# Recognizing a carboxypeptidase regulatory-like domain with an antibody Fv

A surface of β-strands and loops that mixes aromatic rings, small side chains and carboxylates poses a double problem. A binder must cover the nonpolar patches closely, yet offer partners to the polar groups it takes away from water. The target here, a carboxypeptidase regulatory-like domain-containing protein from Hymenobacter, presents such a surface.

Target sequence: MREQEVVHFRTVPGKAPVLFGQVQAVDDAGRYPMATSSVSVDGKVYYTNALGAYRVPVAVGKHQLVVEHTGVRSSRASVKVEPGDSVQVNFYLRYAD

Starting antibody Fv: VH: QVQLVESGGGVVQPGRSLRLSCAASGFTVSDYFMHWVRQAPGKGLEWVALIPPNQDQTYYADSVKGRFTISRDNSKNTVYLQVNTLRAEDTALYYCARARISRGGRPTFNFAYWGQGTLVTVSS VL: QSVLTQPPSVSAAPGQMVTISCSGSSSKFGRFYFSWYQHLPGTAPKLLIYDNNKRASGIPDRFSGSKSGTSVTLGITGLQTGDEADYYCGTWIFYKAKVVFGGGTKLTVL

Folding the sequences together gives this model.
């Protein structure tokens, strides 16, 4: 199972670009929304809501995402954002061993 | 130095409301996971609620869901617990606690800092 | 009934060693990270151990934590009369988005 899923959406020209998505933990029994996960975007930290969701307005360009929580392996993604983009980045976290 | 000071407890009748306050110093409350934990007389610790850094989503124990609301006022560096529709079983010493955050913002749920508590007594 | 089971009490003489267990009711607890708290009468709870086996700042090394399967253990060596307190384990249940504590263990130093 892949650790991330990236989908690009073109929205209204002139609107600020957005990174958004969901964070889930994955095990043999299924997938679980990971509320309160940290999502770091270029070093600035945001936290997921009760559905594991996050939404971050960003500048045009390349961005580094790091997702962390207690008990799971950290997950990293690099995405390039174009003008007017909405980029969905979903994370599927494995337990730390 | 990190300090948490609770206030707003008192003796109230069942069905009434109180607002508990947790004034913080030595850190910015909006940067941390802030919690309320209570202990009823003769009972163990019971987690009540949390509010995450810089967002409106809040989380509650089943025993208080729908009756209690955690919030914060960043201009006063203070966390609140609005306790509504109070019942006898809500009688407890209410602690404010700060969860530890690792470098880089990784959440943990390890309560390294606690206040001394504020007592709520619900009696008719 | 708590999802984290602790013995209600333990006791030992000064200088002795005790252990306090905390057991999860589900196999999922094998992957969880546990903390231990000391609660002395008239004071706020104090973090002793976090992430199963790491000592909090200022905690002497006679306090230790360990984990085996779904069970964690607090160990206290060189027992002192000042260690007489209630002890709680706690953890975050990520899929329920809540914190839970064990029922507590009263340590008596005879």

All structures and binding outcomes described here come from computation, not measurement. Residues are numbered sequentially along each chain, without an antibody numbering scheme. Each design is built on, and compared with, the parent sequence, meaning the best one so far.

## Heavy Gly105Glu and Arg106Lys

Relative to the parent sequence, heavy Gly105Glu and Arg106Lys make the predicted interaction weaker. In CDR-H3, the Gly105 backbone hydrogen-bonds to target Tyr47, while Arg106 lies against target Glu68 and His69. The new glutamate loses that bond and only grazes target Ser38, and the lysine keeps His69 but leaves Glu68. A carboxylate may be unwelcome near this acidic residue, although either swap could be responsible. Both are dropped.

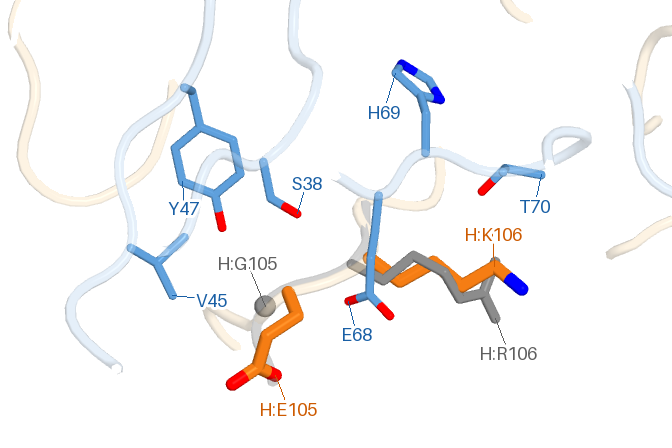
Heavy Gly105Glu and Arg106Lys, with old side chains in gray, new ones in orange, and target residues including Ser38, Tyr47, Glu68 and His69 in blue. Only one of the repeated predictions is pictured each time, with dashes for its possible hydrogen bonds; the text counts only contacts that most of the models share.

## Heavy Gly104Ser and light Trp92Tyr

Introduced into the binder, heavy Gly104Ser and light Trp92Tyr leave the predicted affinity about the same. In CDR-H3, serine turns the glycine's glancing contact with target Glu68 into a hydrogen bond. In CDR-L3, tyrosine rests on target His69 as tryptophan does, and also bonds to target Thr36. The new bonds may only repay the cost of removing water from these groups. The parent sequence stays.

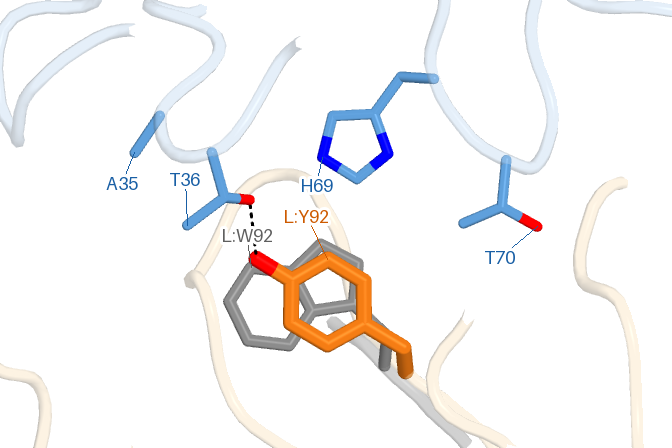
Light Trp92Tyr beside target Ala35, Thr36, His69 and Thr70.

## Light Gly30Ala and Arg31His

Computationally, the binder carrying light Gly30Ala and Arg31His binds more favorably than the parent sequence. In CDR-L1, histidine preserves the arginine's packing against target Tyr95 and adds a hydrogen bond to target Asp97. Alanine brushes that aspartate, whereas glycine has no lasting contact. The compact imidazole may suit both ring and carboxylate, though its effect is not isolated. Elsewhere, heavy Phe109 gains contact with target Thr70, and heavy Gln55 loses its bond to the backbone of target Tyr47. Both swaps are carried forward.

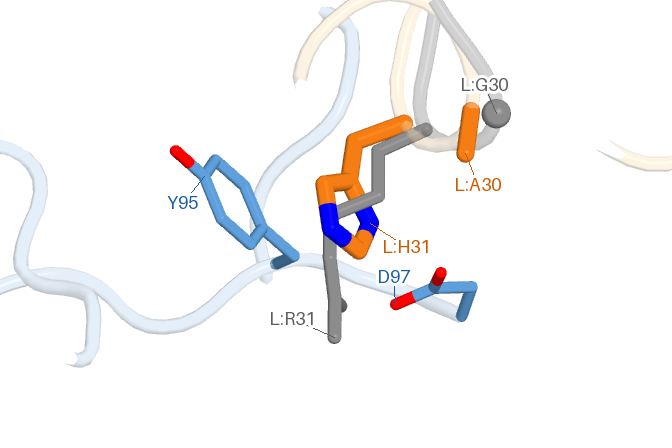
Light Gly30Ala and Arg31His with target Tyr95 and Asp97.

## Heavy Gly104Ser and light Trp92Tyr with the altered CDR-L1

Computed against the new parent sequence, heavy Gly104Ser and light Trp92Tyr are positive for binding. Serine again bonds to target Glu68. The tryptophan in this parent lies against target Thr36, so tyrosine now supplies packing on target His69 as well as the bond to Thr36. That difference may explain why the same pair helps here, despite a lost salt bridge between light Lys28 and target Asp27. Both swaps join the parent sequence.

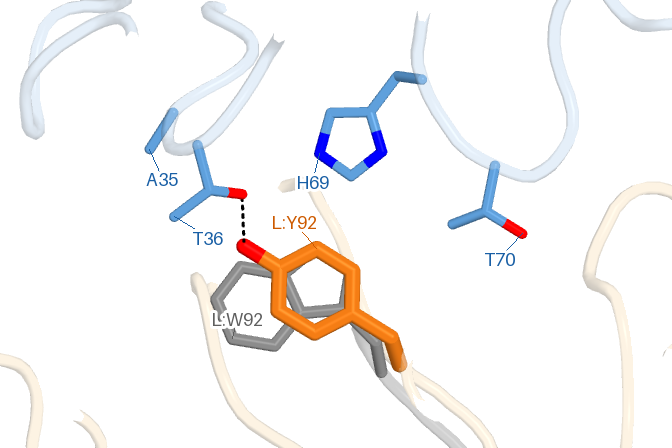
Light Trp92Tyr among target Ala35, Thr36, His69 and Thr70.

## Heavy Gln57Glu and Thr108Ile

The modelled interaction between the target and the heavy Gln57Glu, Thr108Ile variant suffers. In CDR-H2, glutamine skims target Asn49 and Ala50, whereas glutamate settles against Asn49, perhaps bringing in an uncompensated charge. Neither residue at heavy 108 holds a target contact, but its CDR-H3 neighbors Pro107 and Phe109 lose target Tyr47 and Thr70, respectively, suggesting a shifted loop. Neither swap is kept.

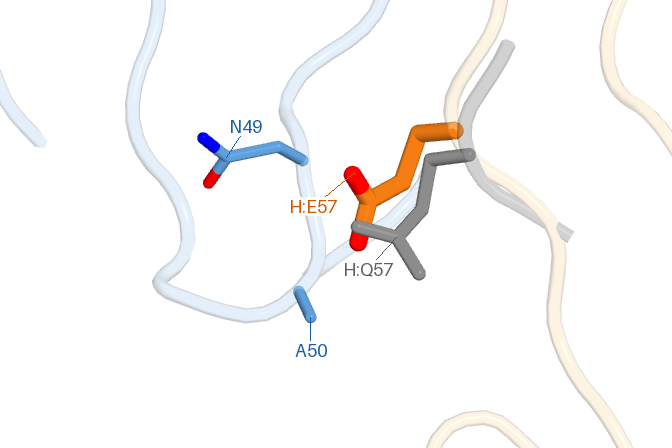
Heavy Gln57Glu near target Asn49 and Ala50.

## Light Phe94Tyr and Tyr95Thr

In a word, the prediction for light Phe94Tyr with Tyr95Thr is worse. Phe94 in CDR-L3 covers a largely nonpolar patch of target Ala25, Met34 and Tyr95, and the more polar tyrosine gives up Ala25. Threonine at light 95 packs against target Tyr32, which the old ring only brushes. Heavy Gln55 and Phe109 also lose packing, so the cost may be spread across the interface. The parent sequence stands.

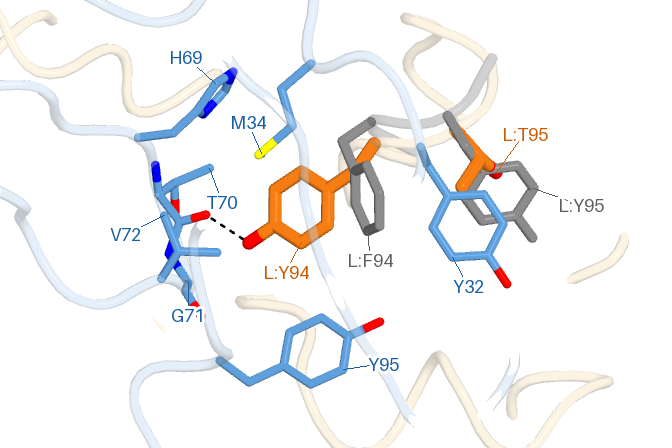
Light Phe94Tyr and Tyr95Thr with target residues including Tyr32, Met34, His69 and Tyr95.

## Heavy Phe33Asn and light Tyr33His

Relative to the parent sequence, heavy Phe33Asn and light Tyr33His make the predicted interaction far weaker. The CDR-H1 phenylalanine spans target Thr36 and Tyr47, and the small, polar asparagine holds neither. Heavy Gly105 also loses its bond to Tyr47. The CDR-L1 histidine keeps the tyrosine's contact with target Gly71 and adds a bond to target Thr70, so the missing phenyl ring is the likelier cause. The design is set aside.

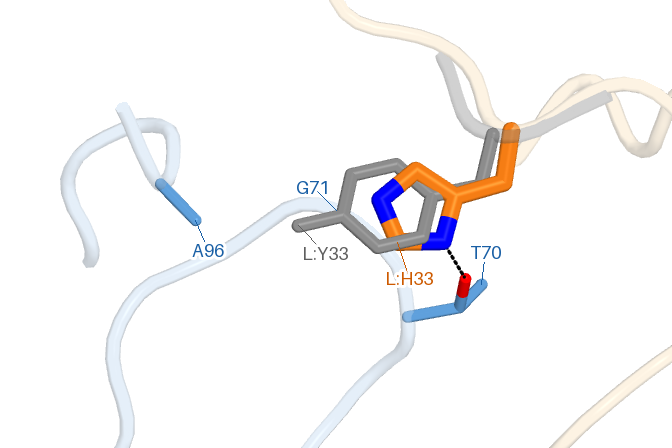
Light Tyr33His beside target Thr70, Gly71 and Ala96.

## Light Tyr33Gly and Phe94Tyr

Introduced together, light Tyr33Gly and Phe94Tyr severely compromise the predicted affinity. Glycine removes the ring that covers target Gly71, where the lack of a side chain allows close approach to the backbone. Light Tyr94 retains the phenylalanine's packing and adds a hydrogen bond to target Tyr95. The uncovered target loop is therefore a plausible source of much of the loss. Both swaps are discarded.

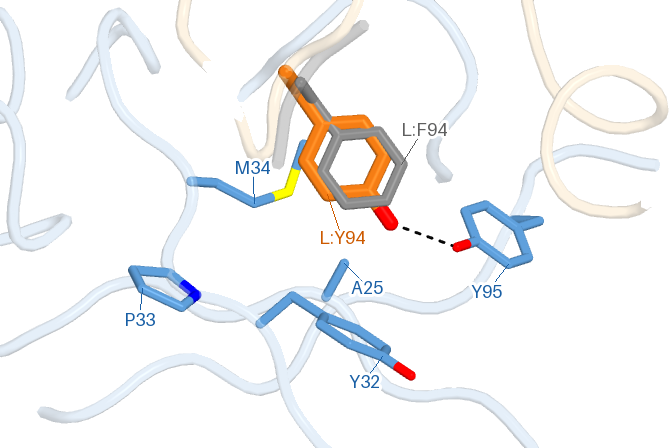
Light Phe94Tyr with target residues including Ala25, Met34 and Tyr95.

## Heavy Asn110Ala and light Tyr95Thr

Computationally, the binder carrying heavy Asn110Ala and light Tyr95Thr compares favorably with the parent sequence. Threonine again replaces a glancing contact with packing on target Tyr32. Neither asparagine nor alanine at heavy 110 engages the target, so any effect there is presumably indirect, through the shape of CDR-H3. Neighboring Phe109 trades target His69 for Thr36, light Phe94 picks up His69, and light Lys28 regains its salt bridge to target Asp27. Some packing on target Tyr47 is lost. Neither swap can be credited alone, and both are carried forward.

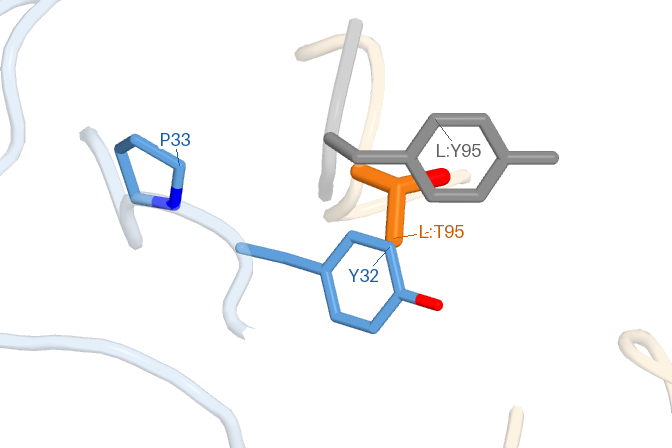
Light Tyr95Thr next to target Tyr32 and Pro33.

## Heavy Phe33Leu and light Phe94Tyr

Computed against the parent sequence, heavy Phe33Leu and light Phe94Tyr are strongly negative for binding. Leucine retains target Tyr47 but loses Thr36, which heavy Phe109 also leaves. Light Tyr94 keeps the phenylalanine's contacts with target Met34, His69 and Tyr95. The pattern suggests that hydrophobicity alone is insufficient at heavy 33, and that the breadth of a ring matters. Neither swap is retained.

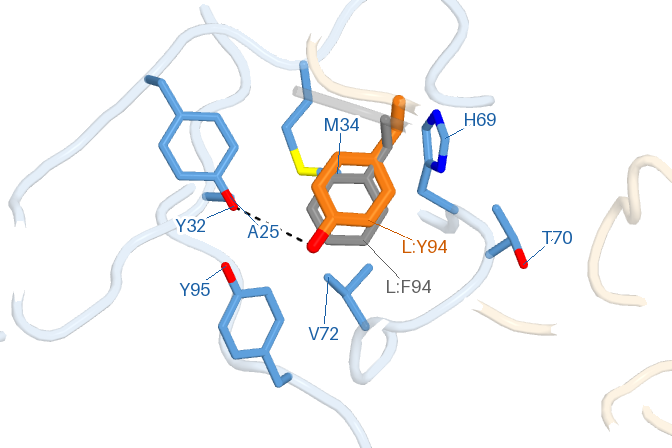
Light Phe94Tyr amid target residues including Met34, His69 and Tyr95.

## Heavy Thr108Ser and light Phe94Tyr

The predicted interaction suffers with heavy Thr108Ser and light Phe94Tyr. Serine, like threonine, merely grazes target Thr70. Tyrosine gains a hydrogen bond to target Tyr95 but loses contact with target His69. With so mild a companion swap, suspicion falls on the added hydroxyl, which may cost more to bury than its bond returns. The parent sequence is unchanged.

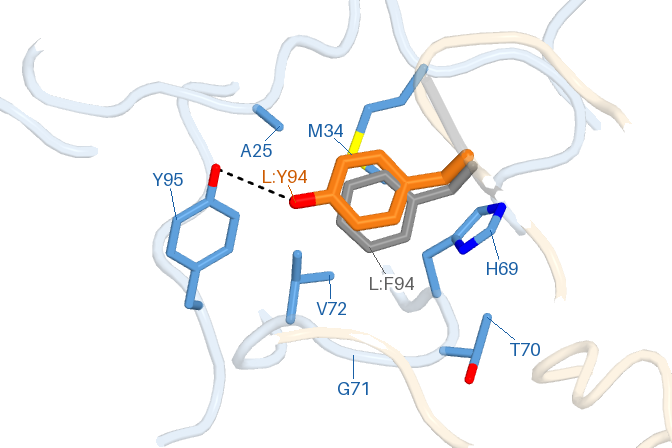
Light Phe94Tyr facing target residues including Met34, His69, Thr70 and Tyr95.

## Heavy Phe33Lys and Phe109Tyr

Summed up briefly, the prediction for heavy Phe33Lys with Phe109Tyr is far worse. In the parent sequence, both rings meet target Thr36, with Phe33 extending to target Tyr47 and Phe109 to target Thr70. The variant cannot be placed reliably on the target, so its contacts are unknown. A charge and a hydroxyl could plausibly disrupt this nonpolar packing. Both swaps are dropped.

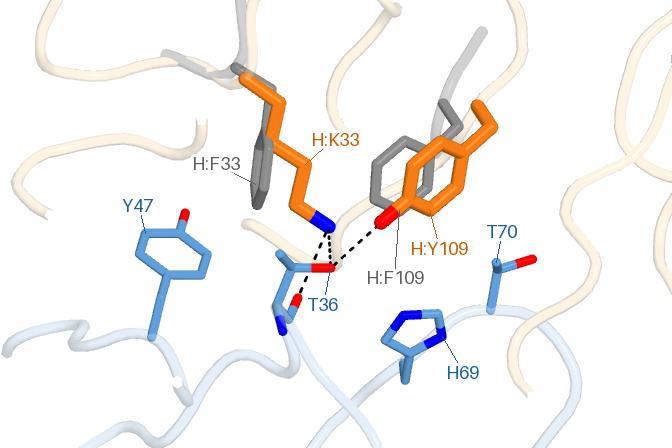
Heavy Phe33Lys and Phe109Tyr with target Thr36, Tyr47, His69 and Thr70.

## Light His31Tyr and Phe94Leu

Relative to the parent sequence, light His31Tyr and Phe94Leu make the predicted interaction neither clearly stronger nor weaker. Tyrosine stays against target Tyr95 and replaces the histidine's bond to target Asp97 with packing. Leucine keeps target Met34, His69 and Tyr95 and also reaches Thr70. An aliphatic side chain thus seems acceptable at light 94, unless the swaps offset each other. The parent sequence is retained.

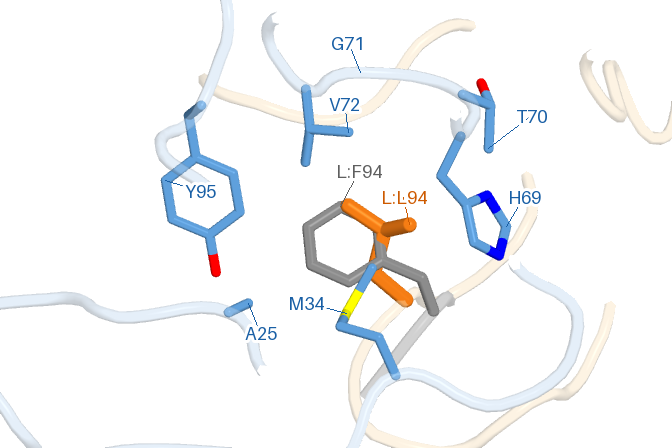
Light Phe94Leu among target residues including Met34, His69, Thr70 and Tyr95.

## Heavy Pro53Val and Phe109Tyr

Introduced into the binder, heavy Pro53Val and Phe109Tyr give a greatly compromised predicted affinity. Valine, like proline, touches target Tyr47. Tyrosine keeps target Thr70 and converts packing on target Thr36 into a hydrogen bond. Heavy Pro107 moves from target His69 to Tyr47, and light Lys28 loses its bond to target Tyr32. These changes hardly explain so large a loss, which may reflect a looser CDR-H2 or the cost of burying a hydroxyl. Neither swap is kept.

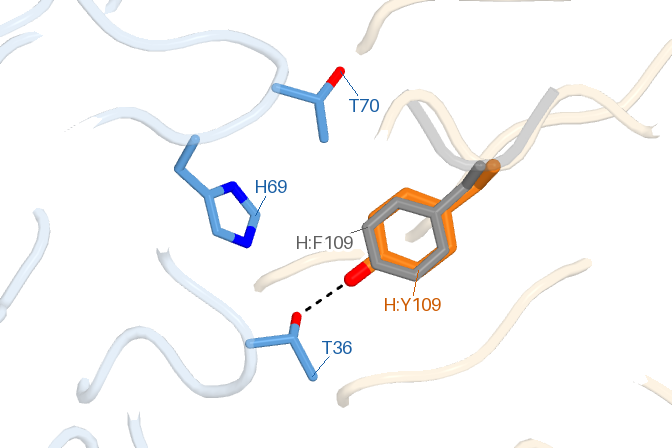
Heavy Phe109Tyr beside target Thr36, His69 and Thr70.

## Heavy Gly105His and Arg106Pro

Computationally, the binder carrying heavy Gly105His and Arg106Pro binds much less favorably than the parent sequence. Histidine only skims target Tyr47, forfeiting the glycine's backbone bond. Proline keeps target Glu68 but loses His69, and heavy Ser104 no longer bonds to Glu68. This part of CDR-H3 may need a conformation that glycine permits and that bulkier or more rigid residues resist. The design is set aside.

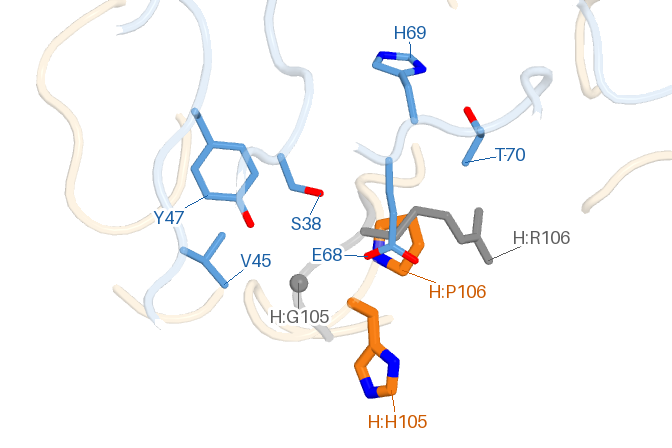
Heavy Gly105His and Arg106Pro with target residues including Tyr47, Glu68 and His69.

## Heavy Pro53Thr and Tyr59Phe

Computed against the parent sequence, heavy Pro53Thr and Tyr59Phe are strongly negative for binding. In CDR-H2, phenylalanine preserves packing on target Ala35, Thr36 and Ala50 but lacks the hydroxyl that bonds to the Ala50 backbone. Threonine still touches target Tyr47, yet heavy Gln55 and Gly105 lose their bonds to that residue. Both the missing hydroxyl and the loss of proline's rigidity may contribute, apparently outweighing a new bond from heavy Arg106 to target Ser38. The parent sequence stays.

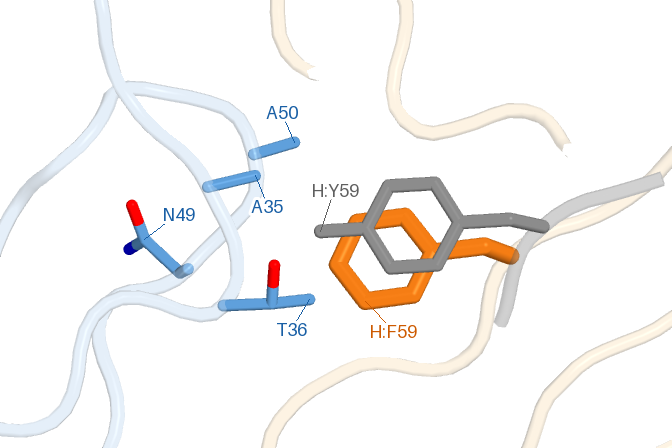
Heavy Tyr59Phe against target Ala35, Thr36, Asn49 and Ala50.

## The resulting Fv and the preferences of the site

The best design combines heavy Gly104Ser and Asn110Ala with light Gly30Ala, Arg31His, Trp92Tyr and Tyr95Thr. It is predicted to bind far better than the starting Fv, with a confidently modelled interface.

Final sequence: VH: QVQLVESGGGVVQPGRSLRLSCAASGFTVSDYFMHWVRQAPGKGLEWVALIPPNQDQTYYADSVKGRFTISRDNSKNTVYLQVNTLRAEDTALYYCARARISRSGRPTFAFAYWGQGTLVTVSS VL: QSVLTQPPSVSAAPGQMVTISCSGSSSKFAHFYFSWYQHLPGTAPKLLIYDNNKRASGIPDRFSGSKSGTSVTLGITGLQTGDEADYYCGTYIFTKAKVVFGGGTKLTVL

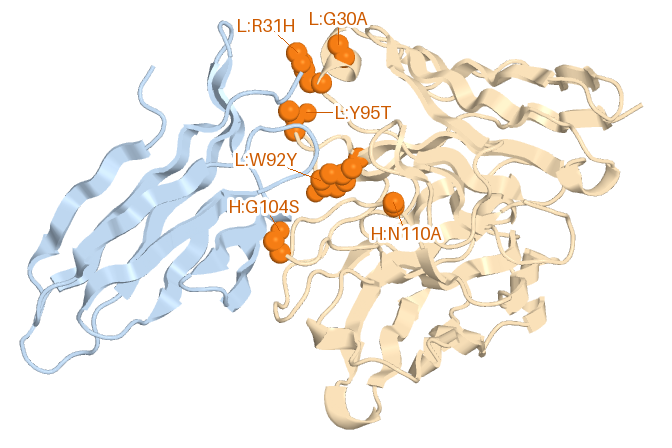
The whole final complex, with the target in pale blue, the binder in pale orange, and side chains that differ from the start as orange spheres.

Because the swaps come in pairs, preferences at single positions remain inferences. The predictions favor nonpolar packing over target Thr36, Tyr47 and Thr70, supplied by heavy Phe33, Pro53 and Phe109. They also favor a ring at light 33 over target Gly71, and a nonpolar residue at light 94, phenylalanine or perhaps leucine, against target Met34, His69 and Tyr95.

Polar groups are favored at particular spots: heavy Tyr59 at the backbone of target Ala50, heavy Ser104 at target Glu68, light Tyr92 at target Thr36, and light Lys28 at target Asp27. Light 31 suits histidine, or possibly tyrosine, beside target Tyr95 and Asp97. CDR-H3 fares best with Gly105 and Arg106 intact, and the small residues heavy Ala110 and light Thr95 are favored together.

The predictions argue against replacing the ring at heavy 33, stripping the side chain from light 33, disturbing heavy Pro53 or Gly105, and adding a hydroxyl at light 94 or heavy 109. On this surface, an extra hydrogen bond is no guarantee of better predicted binding, and is most promising where the surrounding packing survives.